The target was the BAG domain-containing protein from Araneus ventricosus.

Target sequence: MDRAKAKRATVRQLFTKLVTKIESTIVLPINERFTKVNKVESLFDLKNQLIEKIDELKKLDNEIEAIIDLNDLEGELIASDEYRKNGISCRTKIERCLLLLEK

Starting binder sequence: SKPVPQYVAELAELVRMVHEKIAAGGGDDEAFFKEISDRIEETLEALDAQEEKEAAEKKENNN

The two are predicted to dock like this:
Amino acid sequence: MDRAKAKRATVRQLFTKLVTKIESTIVLPINERFTKVNKVESLFDLKNQLIEKIDELKKLDNEIEAIIDLNDLEGELIASDEYRKNGISCRTKIERCLLLLEK
Amino acid sequence: SKPVPQYVAELAELVRMVHEKIAAGGGDDEAFFKEISDRIEETLEALDAQEEKEAAEKKENNN
């Protein structure tokens, strides 16, 4: 339990950093320094990293949910659901941004 | 230089400012968006540099 929770806390910190980098990258305008090609490449790279973190968090959430005390389960599911929703939302934002840049 | 989480917090604040500006109807404020975009770019560069520094220090300390 404690090892899995500690690992998840670290992955959650990396996930939050990643989401912030994605949102920052999406709002940056294309200019002489930050070209369309640079933005597309960055977003694909960030998308792949996001998918990896989502999958890693899903595995850790499943491990913890399997062994957590029943009295703590509801709070655990609420917290993990917030991260899952955020991951889905962020992935959707990247995919929409990439689709718009394609044109 | 700042630790990685502090750069992340700064980026989040800059993004929030962009969203608030647009929501308030100020989406045509070129000076504002140029300033905030420059700050976002600078902060992303600093974050990347600090991540590389911390990764290198971690490898040095882990045999």

All structures and binding outcomes came from evaluating predicted complexes, and none was measured.

## V15M and E41D

Binder V15, on helix 1, lay against target E23 and S24. Binder E41, on helix 2, touched target L28, hydrogen-bonded to N31 and formed a salt bridge with R33. Substituting both ranked far lower than the starting design, which remained the incumbent. No reliable binding pose emerged. Methionine may have crowded its site, or the shorter aspartate may have fallen short of its partners.

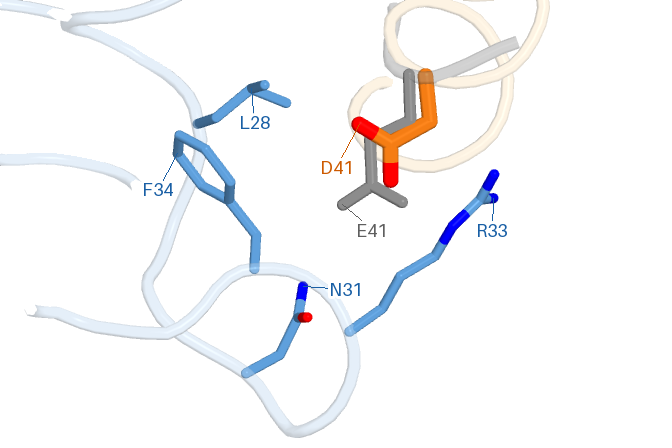
E41D overlaid on the starting pose near target L28, N31, R33 and F34, with the old side chain gray, the new one orange and target residues blue. Here and below, any dashes link polar atoms that lie close in one sampled model; the description keeps to bonds found in a majority of the models.

## L44Y

Tyrosine replaced binder L44, which rested against target K21 and S24. The substitution was predicted to be severely damaging, and the binder could not be placed with confidence. The ring was probably too large to sit so close to the target helix.

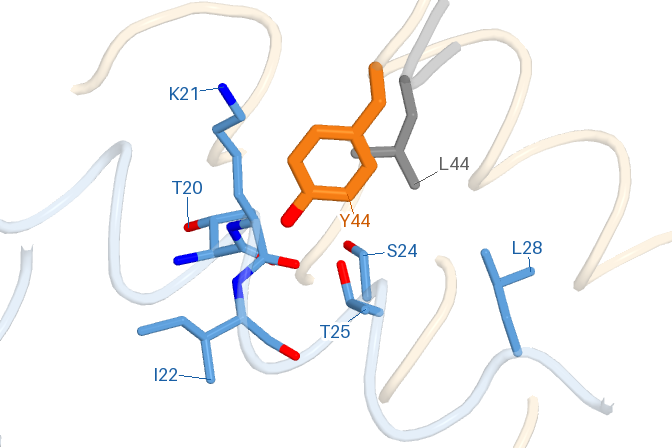
L44Y overlaid on the incumbent's pose, with target K21, S24 and neighboring residues.

## E42D

This substitution shortened binder E42, which had no consistent target contact. The variant ranked higher and became the incumbent. D42 formed a salt bridge with target R33, and binder E41 gained packing against the same arginine. The shorter, less flexible side chain may have held its negative charge in a better place.

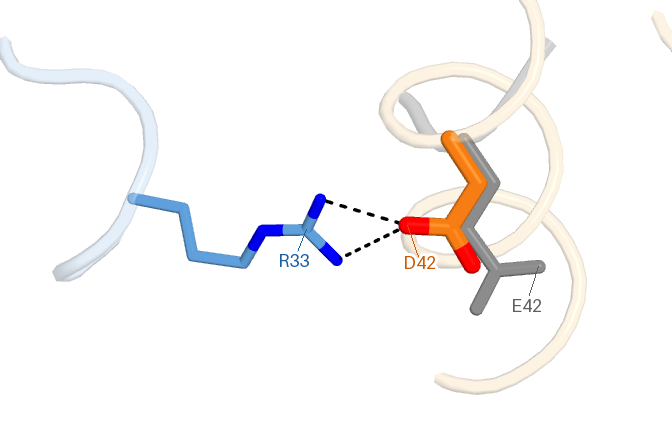
E42D beside target R33.

## D38E and I40F

In the incumbent, binder D38 paired with target R33, and binder I40 contacted target S24 and L28. With both enlarged, the variant was expected to be a much weaker binder and had no dependable pose. A crowded phenylalanine or a displaced carboxylate could each have been responsible.

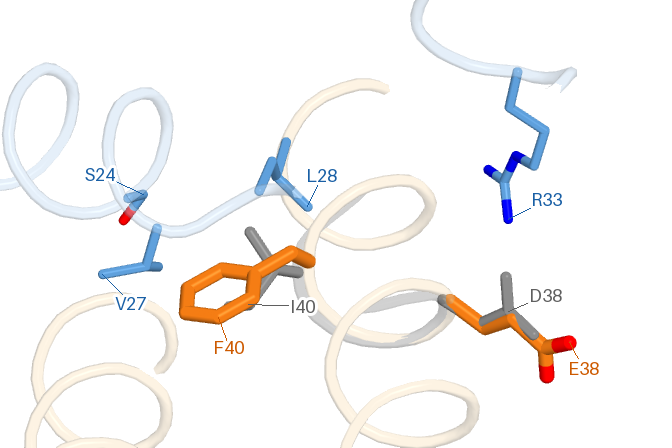
D38E and I40F overlaid on the incumbent's pose, with target S24, V27, L28 and R33.

## L11Q

Binder L11, which lay against target T20, became glutamine. This variant ranked far lower, and its placement was uncertain. A polar amide was probably a poor replacement for leucine's hydrophobic contact.

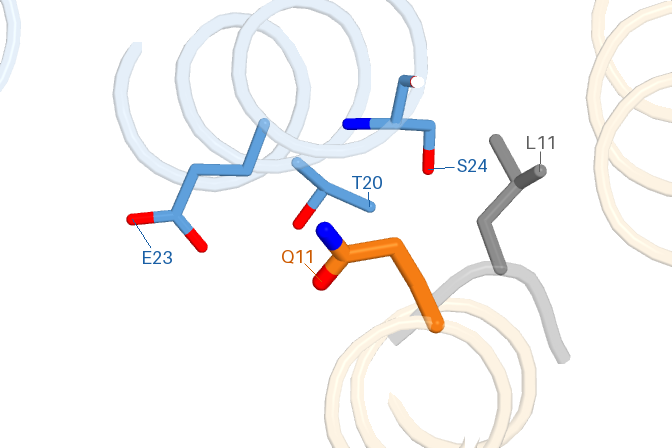
L11Q near target T20, E23 and S24.

## D48Q

Binder D48 formed a salt bridge with target K21. Exchanging it for glutamine was predicted to be highly damaging and left no well-defined complex. A neutral amide cannot form an ion pair, which suggested that the charge mattered, although the added length may also have contributed.

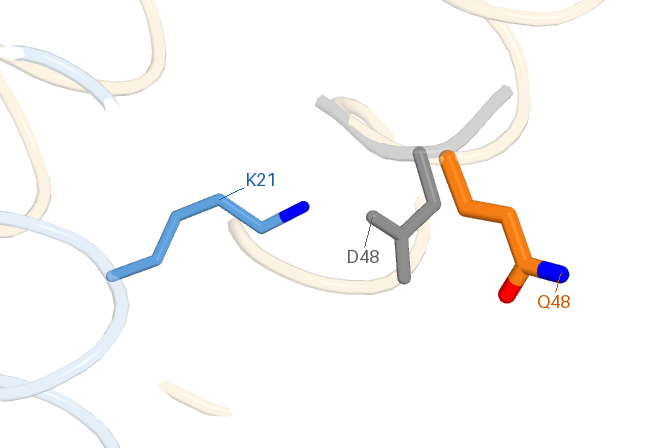
D48Q overlaid on the incumbent's pose beside target K21.

## V8D

Aspartate took the place of binder V8, which touched target K17 and T20. The variant ranked far below the incumbent. D8 still touched target K17 and gained a salt bridge to it, but no longer reached T20. Binder L44, L47 and E51 also lost their packing against target S24, K21 and K17, respectively. The new ion pair apparently could not compensate for a looser fit across both helices.

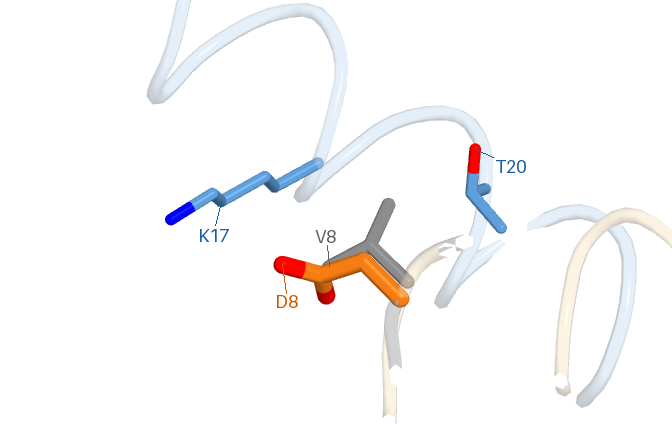
V8D with target K17 and T20.

## L11F

Here binder L11, the neighbor of target T20, was changed to phenylalanine. A much weaker binder was expected, and no convincing pose was found. Hydrophobicity alone seemed insufficient at this position, perhaps because the rigid ring did not fit.

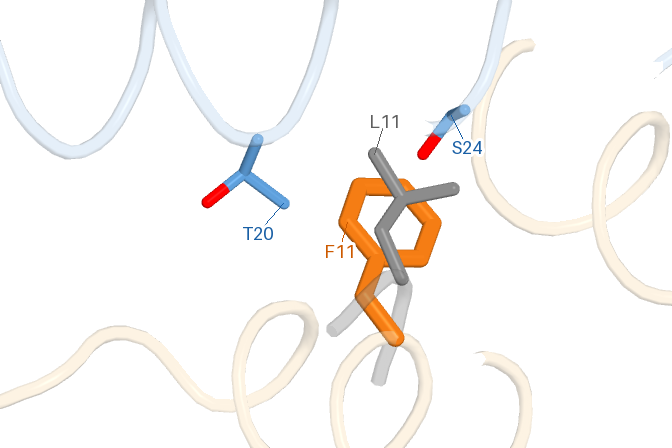
L11F overlaid on the incumbent's pose near target T20 and S24.

## L11E

Glutamate was placed where binder L11 met target T20. The substitution was predicted to be severely damaging, with the binding mode unresolved. Burying a charge at a contact made by a nonpolar side chain was probably costly.

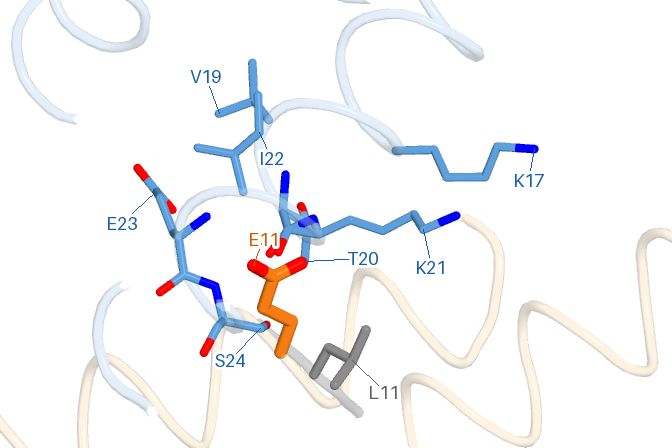
L11E overlaid on the incumbent's pose, with target T20 and surrounding residues.

## D42R

This substitution reversed the charge of binder D42, a salt-bridge partner of target R33. The variant ranked lower, so aspartate was retained. R42 made no consistent target contact, binder D38 lost its bridge to target R33, and binder V18 lost contact with target V27. Repulsion between the arginines may have disturbed this end of the interface.

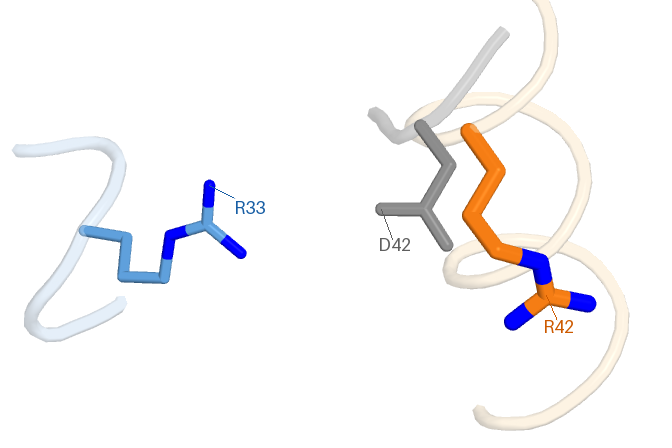
D42R beside target R33.

## V8T and D42E

Threonine replaced binder V8, next to target K17 and T20, while binder D42, paired with target R33, reverted to glutamate. The combination ranked far lower and gave no trustworthy pose. The reversion undid an earlier gain, but the size of the drop suggested that a hydroxyl at position 8 added to the cost.

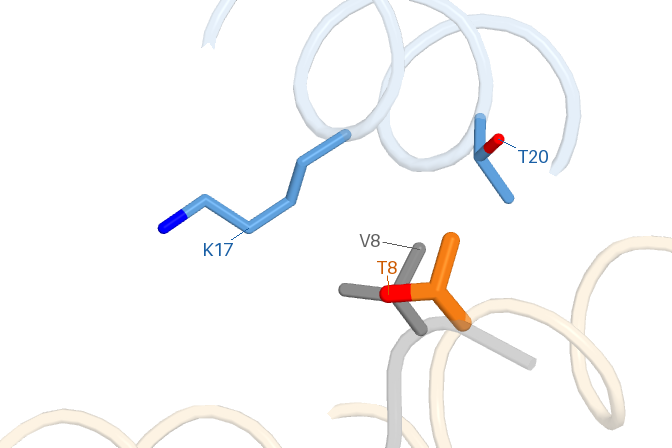
V8T with target K17 and T20.

## E41G and E51I

Binder E41 engaged target L28, N31 and R33, while binder E51 touched target K17 and formed salt bridges with K17 and K21. Replacing them with glycine and isoleucine was predicted to be highly damaging. The complex could not be modelled reliably. Removing acids from both ends of the interface was a plausible cause, although neither substitution was tested alone.

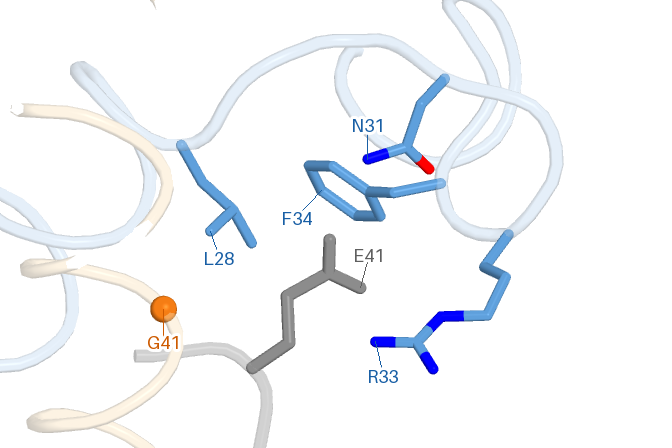
E41G with target L28, N31, R33 and F34.

## V4K and L11I

Binder V4, which only grazed target K17, became lysine, and binder L11, against target T20, became isoleucine. The variant was expected to bind much more weakly and lacked a clear pose. The lysine may have repelled target K17, or the β-branched isoleucine may have fitted poorly.

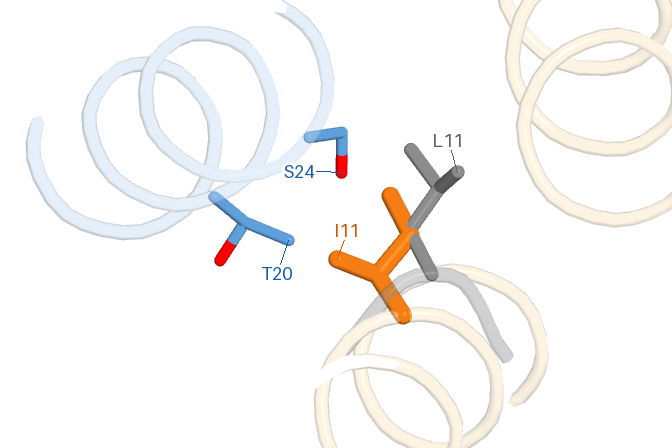
L11I overlaid on the incumbent's pose near target T20 and S24.

## V15S and S37W

Serine replaced binder V15, which contacted target E23 and S24, and tryptophan replaced binder S37, which abutted target P29. This pair ranked far lower, with no credible placement on the target. Lost hydrophobic packing and crowding of the target loop were both possible, and their effects could not be separated.

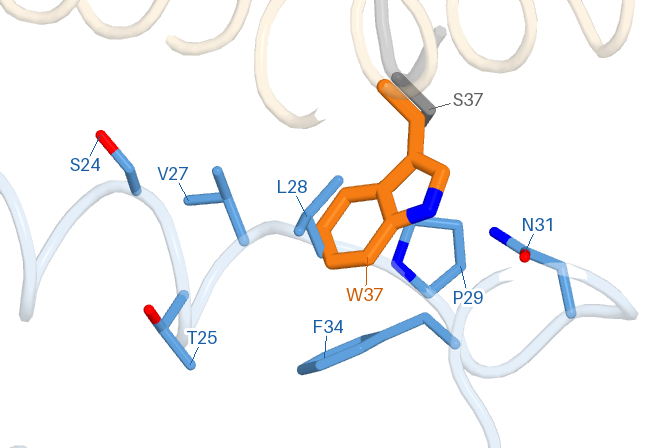
S37W overlaid on the incumbent's pose, with target L28, P29 and nearby residues.

## E41Y

Tyrosine replaced binder E41, which packed against target L28 and R33, hydrogen-bonded to N31 and formed a salt bridge with R33. The substitution was predicted to be advantageous and was carried forward with E42D. Y41 lay against target L28, R33 and F34 and hydrogen-bonded to the R33 backbone. The glutamate's polar contacts disappeared, as did a salt bridge from binder E45 to target R33. Broader aromatic packing on the loop probably outweighed these losses.

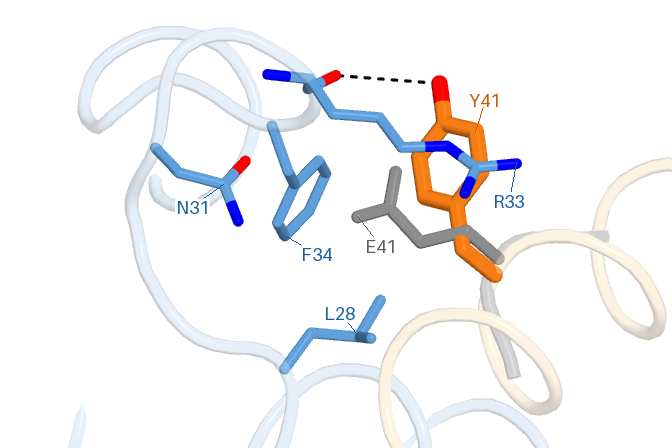
E41Y with target L28, N31, R33 and F34.

## L47F

Binder L47, which leaned on target K21, became phenylalanine. The variant ranked far below the incumbent. F47 contacted target K17 instead, binder E51 lost its packing on that lysine, and binder K2 gained contact with target Q13. The ring appeared to disrupt the arrangement around the target lysines.

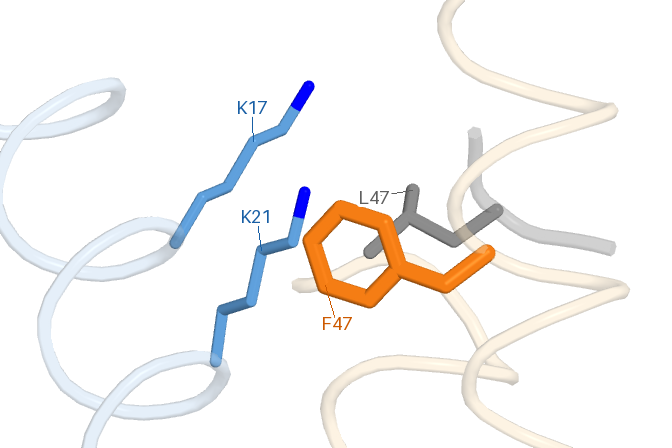
L47F with target K17 and K21.

## A12Q and S37G

Binder A12, in marginal contact with target T20, became glutamine, and binder S37, against target P29, became glycine. The variant was expected to be a stronger binder and became the incumbent. Q12 packed against target T20 and hydrogen-bonded to it, whereas G37 only brushed target L28 and P29. The glutamine contacts offered one explanation and extra room beside the loop another, but neither substitution was isolated.

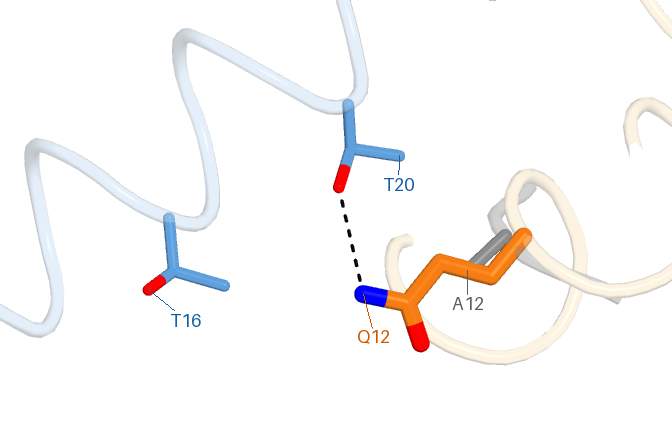
A12Q with target T16 and T20.

## V18W

Tryptophan replaced binder V18, which touched target V27. The substitution was predicted to be tolerated, ranking about level with the incumbent, and was not adopted. W18 kept the contact with target V27 and also reached P29. The contacts did not explain why this wider reach brought no gain.

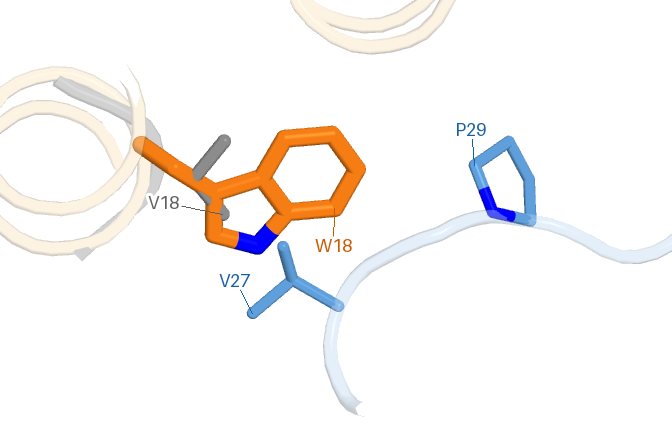
V18W with target V27 and P29.

## Final design and target preferences

The best design carried A12Q, S37G, E41Y and E42D and ranked far higher than the start, with a confidently predicted interface.

Final binder sequence: SKPVPQYVAELQELVRMVHEKIAAGGGDDEAFFKEIGDRIYDTLEALDAQEEKEAAEKKENNN

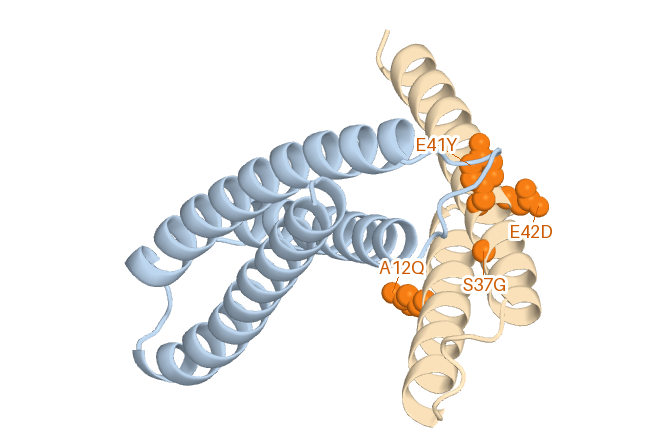
The final complex, with the target pale blue, the binder pale orange and side chains that differ from the start as orange spheres.

Along the target surface from K17 to L28, the predictions favored aliphatic side chains at binder V8, L11, V15, I40, L44 and L47, with Q12 adding a hydrogen bond to target T20. Acids flanked this core: binder D48 and E51 met the target's K17/K21 pair, and binder D38 and D42 met target R33. At the target loop, the preferred design laid an aromatic Y41 across target L28, R33 and F34 and kept binder position 37 small.

The predictions argued against polar or charged residues at binder positions 8 and 11, aromatic rings at 11, 44 and 47, a neutral amide at 48 and a positive charge at 42. Among the aromatic substitutions tried, they accommodated only those at 41 and 18, both of which reached the target loop.